Substitutions in a minibinder against a TusA family sulfurtransferase

The target was a TusA family sulfurtransferase from Pseudomonadota, possibly a single domain of the protein: MEQHDPPGQVLDCSGSVCPEPVLQTRRAVAGMSPGDILEVWATDPLAELDLAVYCEHAGHELLLAETVDGTVHVRIRVSPGRQPGAG

The starting design was a 90-residue minibinder: MSAKHRRLIRKQLRIIPGMSVIQQANGYRRMFAFLRAKRREVPPGMFRRFEAINREIERYAPYAASSSRARRELRRLNREFERALLRLLQ

The two are predicted to dock like this:
């Protein structure tokens, strides 16, 4: 049984189309600190794909993605960086 | 290609082929953006194949609503992109 820590911020992009969820995510992240967790909600079924691209380019970590009642929930750790000695 | 990225691609392959021709083409353009971001993990020959297919999708996509010929070409290109993704996965 997995537990989900609550995000520090939730961004609701329901009804938005590409590229709006990514643009709003970038804007929200600008006000956050490394280690913070952002949860993004989107109704575009391919939003996970777009956010994965964003995270790759920006250096953020896509922690998980799931779909609940037609809404994609994506959790992102802001510039998580690599922990020295973590691996 | 990492297991996490392969799983993401498999998720999209369960969704995109069930869409309309125009929506599929748009989905594969977005998939190419992901492959470009991960290009170091894609064999160069396969990447060039994805790139070539994507270029042709971009060529026909603006005409898909008004041209049955453009839709026919996109249907072919969508199939080619899907096959290339399946090959990338196995």
């Amino acid at each position: 049984m997995e537990q989900h820590d609550p995000p520090g911020q939730v961004l609701d992009c329901s009804g938005s189309v590409c590229p709006e969820p990514v643009l709003q995510t970038r804007r929200a992240v600008a006000g956050m600190s490394p280690g913070d967790i952002l949860e993004v909600w989107a109704t575009d079924p391919l939003a996970e794909l777009d956010l994965a691209v964003y995270c790759e380019h920006a250096g953020h970590e896509l922690l998980l993605a799931e779909t609940v009642d037609g809404t994609v929930h994506v959790r992102i750790r802001v510039s998580p960086g690599r922990q020295p000695g973590a691996g | 290609m990492s297991a996490k990225h392969r799983r993401l691609i498999r998720k999209q392959l369960r969704i995109i082929p069930g869409m309309s021709v125009i929506q599929q083409a748009n989905g594969y353009r977005r998939m190419f953006a992901f492959l470009r971001a991960k290009r170091r993990e894609v064999p160069p020959g396969m990447f060039r194949r994805f790139e070539a297919i994507n270029r042709e999708i971009e060529r026909y996509a603006p005409y898909a609503a008004s041209s049955s010929r453009a839709r026919r070409e996109l249907r072919r290109l969508n199939r080619e992109f899907e096959r290339a993704l399946l090959r990338l996965l196995q």

The site on the target comprised a helix spanning A47 to H57, loop residues C18, D44, P45 and L46, and strand residues L62, L63 and A65. It mixed nonpolar side chains, notably L46, L49 and V53, with the acids D44, E48, D50 and E56. The binder faced it with its first two helices and the loop between them. All structures and changes in binding described here were computed, not measured. Each variant was built on and compared with the current lead, initially the starting design.

1. G27Y, A37N and K38Y were evaluated together, and the predicted effect on binding was strongly unfavorable. In the binder's second helix, G27 had grazed target L46 and L49, A37 had rested on target E56, and K38 had formed a salt bridge with that acid. The variant could not be placed reliably on the target. Crowding at position 27 and loss of the charge at 38 were both plausible causes.

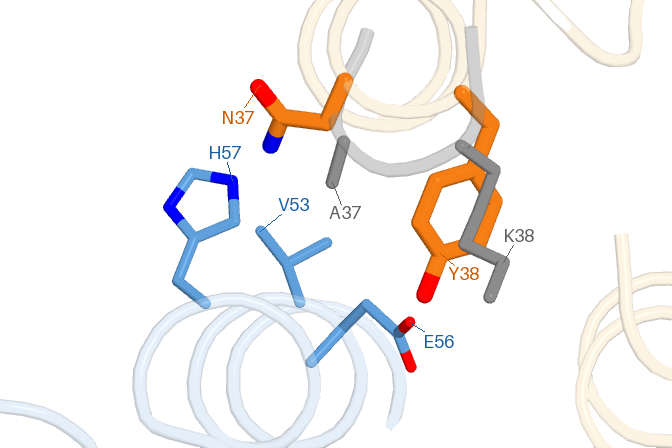
Binder substitutions K38Y and A37N near target V53, E56 and H57, with old side chains gray, new ones orange and target residues blue. In every panel, a dashed line is a polar contact in that particular model; the discussion ignores those that don't recur across predictions.

2. As for I15L, the binder ended up with weaker predicted binding. I15, in the first helix, had lain against target P45 and L46, whereas leucine made no lasting contact. Binder I16 and R30 also lost hold of L46, and R30 lost its salt bridge to target D44, although M19 reached target P45 and R30 reached target L49. Since the two side chains are isomers, shape probably mattered more than hydrophobicity.

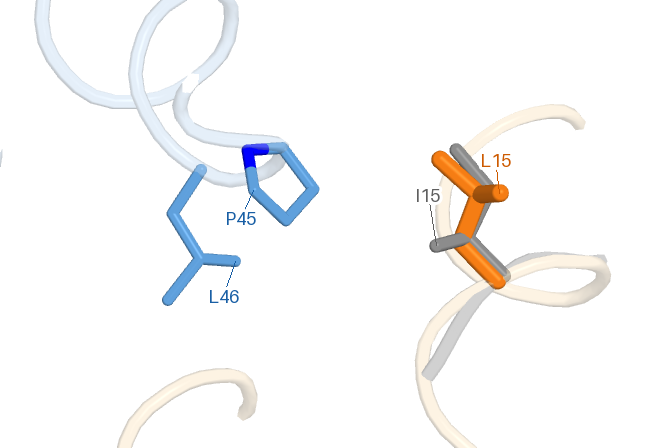
Binder substitution I15L beside target P45 and L46.

3. L8Q, F34M and A37P, applied together, yielded a much looser binder in the prediction. Binder L8 had leaned on target E48, F34 had covered target L49, A52 and V53, and A37 had met target E56. No dependable arrangement of the complex emerged. Proline may have disrupted the second helix, but its effect could not be separated from the other changes.

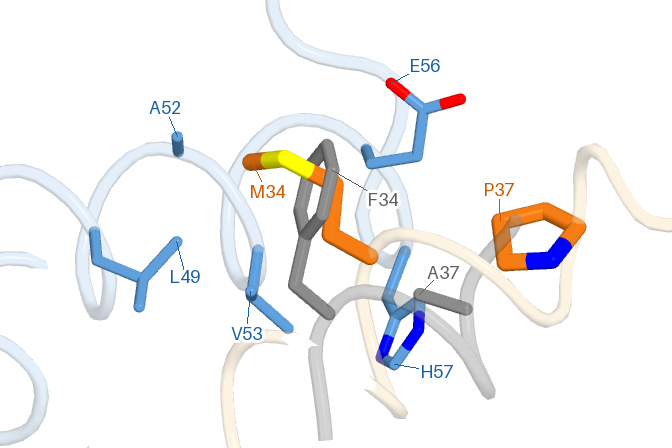
Binder substitutions F34M and A37P near target L49, A52, V53, E56 and H57.

4. Given F34H, the variant was expected to fall short of the current lead. Histidine retained the contacts with target L49 and V53 but lost A52. Its polar ring was probably a poorer partner than phenylalanine for this nonpolar face of the target helix.

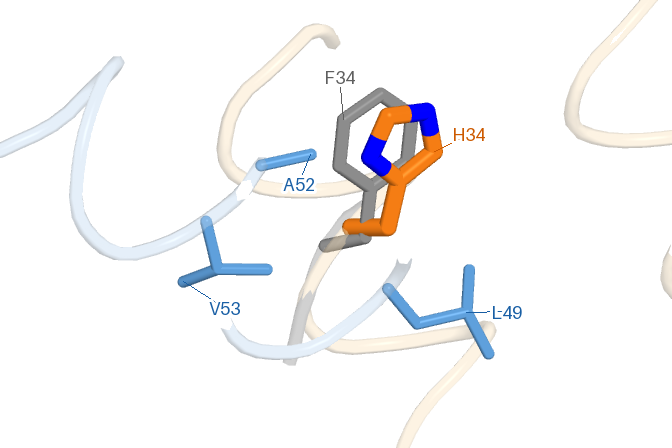
Binder substitution F34H beside target L49, A52 and V53.

5. Here Q12H, I16L and A37L were examined, and modelled binding was greatly diminished. Histidine met target L49 as glutamine had, leucine at 16 kept only a marginal contact with target L46, and leucine at 37 lay on target V53 instead of E56. Binder M19 gained target P45 and R30 gained target L49. Poorer coverage of L46 may have contributed, though no substitution was isolated.

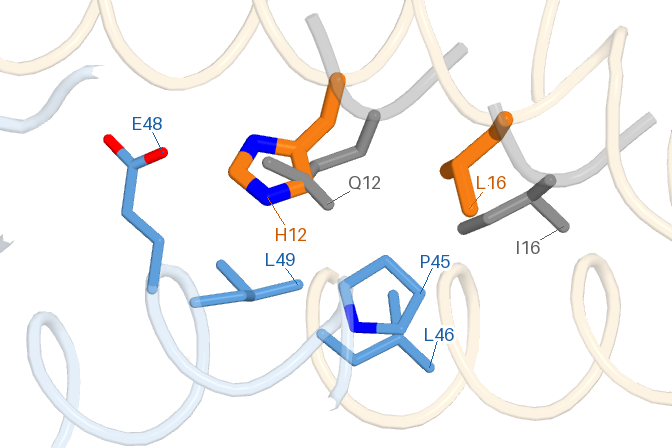
Binder substitutions Q12H and I16L near target P45, L46, E48 and L49.

6. With the current lead as the baseline, Q12T raised predicted affinity. Glutamine, in the first helix, had pressed against target L49, while threonine only brushed L46 and L49. The contacts therefore did not explain the gain, although a shorter side chain may have fitted more easily beside these leucines. This variant became the current lead.

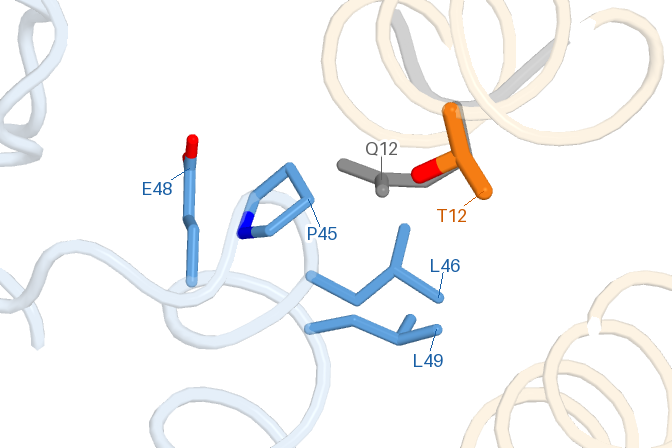
Binder substitution Q12T near target P45, L46, E48 and L49.

7. R30Y was evaluated, and the computed effect on binding was strongly unfavorable. In the current lead, this second-helix arginine lay against target C18 and L46 and formed salt bridges with D44 and D50. Tyrosine touched C18, L46, L49 and D50 but had no positive charge to offer. Binder I15 lost target L46, while K11 added packing on target E48 and M19 on target P45. The extra packing apparently could not replace the ion pairs.

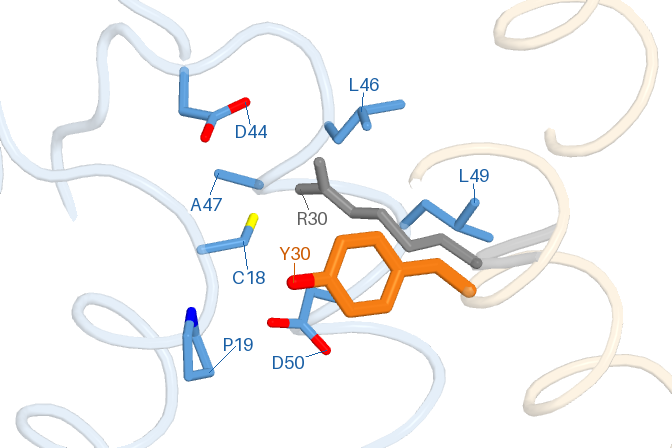
Binder substitution R30Y among target C18, P19, D44, L46, A47, L49 and D50.

8. As for R83E, the design was predicted to bind about as well as before. Neither side chain at this fourth-helix position engaged the target consistently, which probably explained why a charge reversal was tolerated. The substitution was not retained.

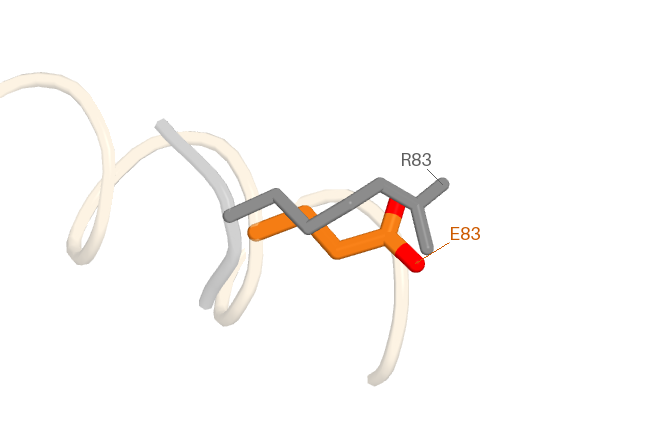
Binder substitution R83E, with no target residue close enough to be drawn.

9. I15L, I16M and G27R, applied to the current lead, yielded a far looser modelled binder, with no trustworthy placement on the target. The original residues had all been near target L46. I15L had already been unfavorable alone, and arginine may have crowded the space left by glycine, but the loss could not be apportioned.

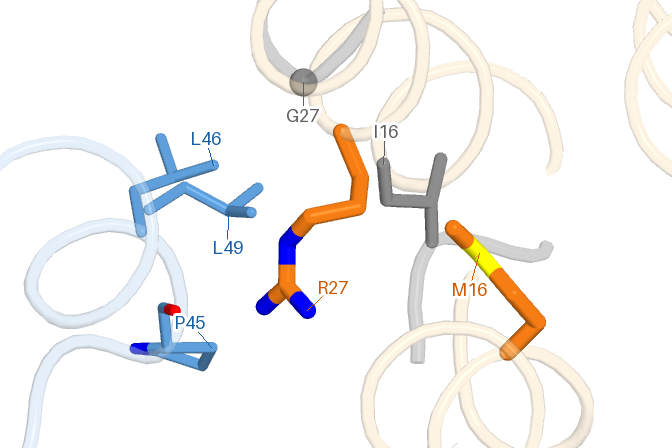
Binder substitutions G27R and I16M near target P45, L46 and L49.

10. Given P17L, R29M and R39E, the variant was expected to surpass the current lead in binding. None of these positions held a steady contact with the target before or after. Elsewhere, binder H5 gained a hydrogen bond to target E56, and T12 settled against target L49. The effect was presumably indirect, perhaps through removal of a proline from the first helix, though no single substitution could be credited. All three were carried forward in the new current lead.

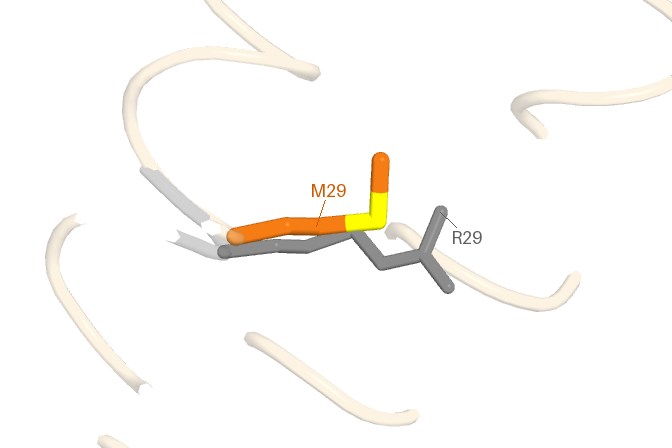
Binder substitution R29M, with no target residue close enough to be drawn.

11. Here T12L, F34L and K38H were examined, and predicted binding was sharply diminished. The model gave no reliable position for the binder, so the new contacts were unknown. T12 and F34 had both rested on target L49, and K38 had paired with target E56. Histidine, shorter and mostly uncharged, was unlikely to preserve that salt bridge, and leucine at 12 may have fitted poorly.

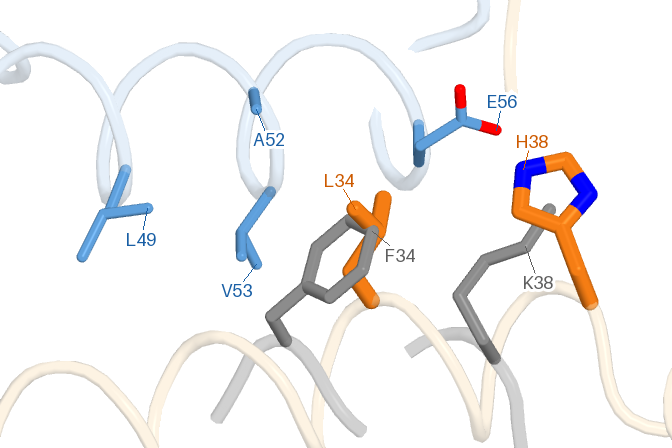
Binder substitutions F34L and K38H near target L49, A52, V53 and E56.

12. Relative to the current lead, P44S kept predicted affinity near baseline. This position in the binder's third helix made no persistent target contact as either proline or serine, consistent with the neutral result. The substitution was not retained.

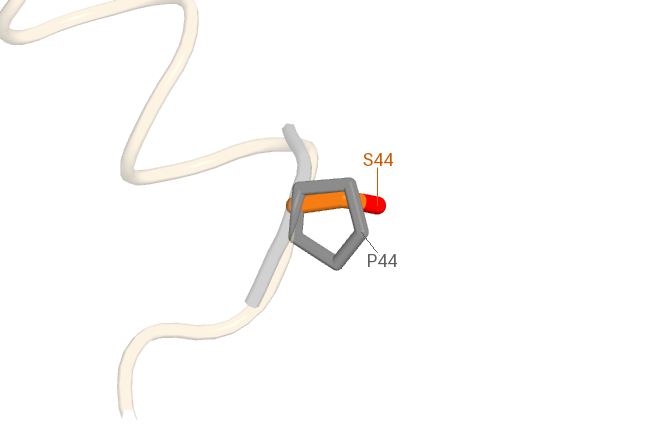
Binder substitution P44S, with no target residue close enough to be drawn.

13. R30N was evaluated, and the prediction for binding was strongly unfavorable. Asparagine formed a hydrogen bond with target D50 but gave up arginine's salt bridges to D44 and D50 and its contacts with C18 and L46. Binder H5 also lost target E56, and I15 and I16 lost target L46. Together with R30Y, this suggested that the position needed a positive charge with long reach.

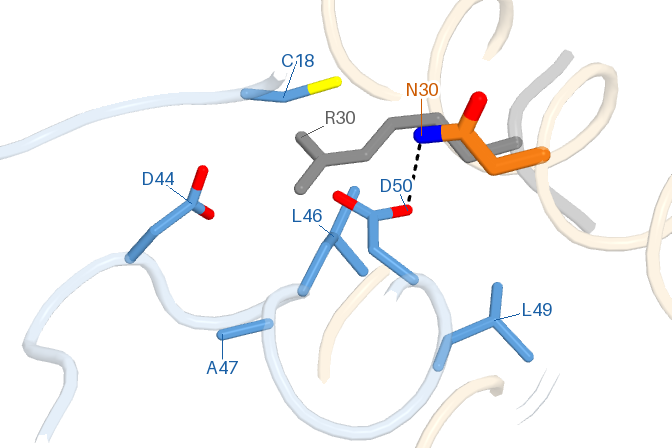
Binder substitution R30N among target C18, D44, L46, A47, L49 and D50.

14. As for F34L, the design ended up with about the same predicted binding, and the current lead was kept. Leucine held target L49 and V53 and lost A52, just as histidine had on the starting design. The different outcomes suggested that nonpolar character mattered more than a ring or contact with A52. They also made F34L alone an unlikely explanation for variant 11.

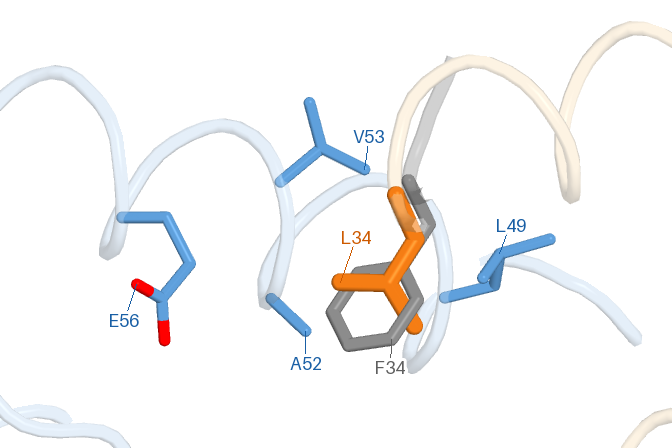
Binder substitution F34L near target L49, A52, V53 and E56.

15. K11R, I15V and A33S, applied together, yielded a looser binder by prediction. Arginine preserved the salt bridge to target E48, valine touched target P45 as well as L46, and serine skimmed target V53 as alanine had. The contacts offered no clear explanation for the decline.

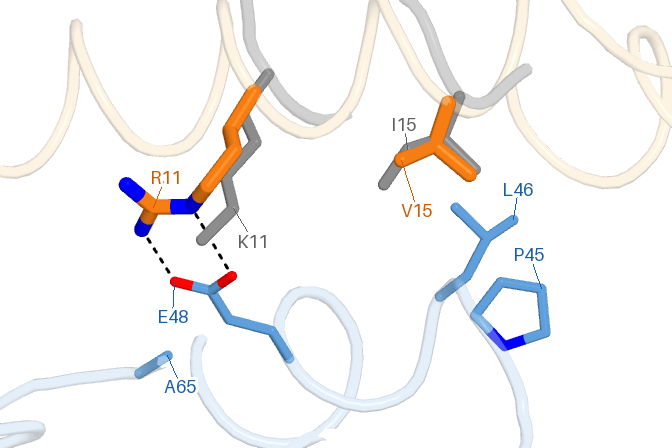
Binder substitutions I15V and K11R near target P45, L46, E48 and A65.

16. Given T12F, F34L and E82K, the variant was expected to fall far short of the current lead. Phenylalanine at 12 reached target L46 in addition to L49, leucine at 34 again lost target A52, and position 82 in the fourth helix remained without steady contact. Because F34L alone had been neutral, excess bulk at 12 was the likeliest cause, although T12F was never tested separately.

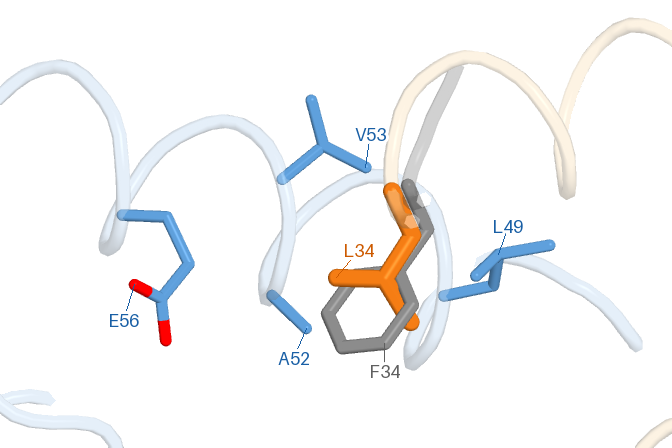
Binder substitution F34L, from variant 16, near target L49, A52, V53 and E56.

The best design was variant 10, carrying Q12T, P17L, R29M and R39E. Its interface was modelled with confidence, and its predicted binding far exceeded that of the starting design: MSAKHRRLIRKTLRIILGMSVIQQANGYMRMFAFLRAKEREVPPGMFRRFEAINREIERYAPYAASSSRARRELRRLNREFERALLRLLQ

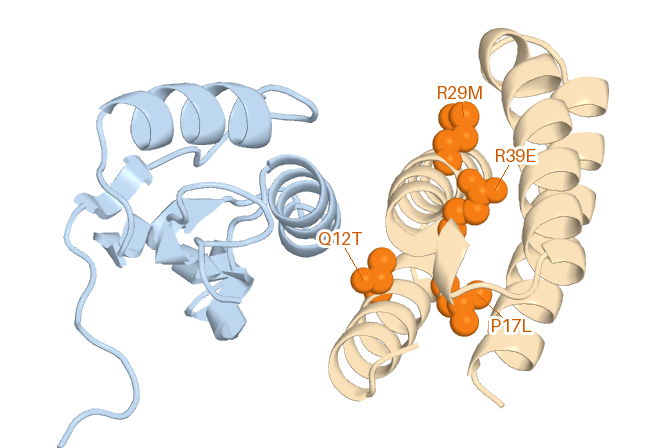
The final complex, with the target pale blue, the binder pale orange and side chains that differ from the start shown as orange spheres.

For this target, the predictions favored nonpolar coverage flanked by positive charges. Binder I15, I16 and M19 covered target L46, with isoleucine preferred to leucine at 15. Binder L8, T12, M31 and F34 surrounded target L49. Position 12 did best with a compact threonine, and position 34, which also met target V53, accepted phenylalanine or leucine. Arginine at 30, bridging target D44 and D50, was the clearest requirement. Binder K11 and K38 paired with target E48 and E56, while K4 hydrogen-bonded to the backbone of target L62 and H5 to E56, though none of these was tested alone.

The predictions argued against a neutral residue at binder position 30 and a polar ring at 34. Less certainly, because the substitutions came in groups, they also disfavored bulky residues at 12 or 27, proline at 37 and loss of the lysine at 38.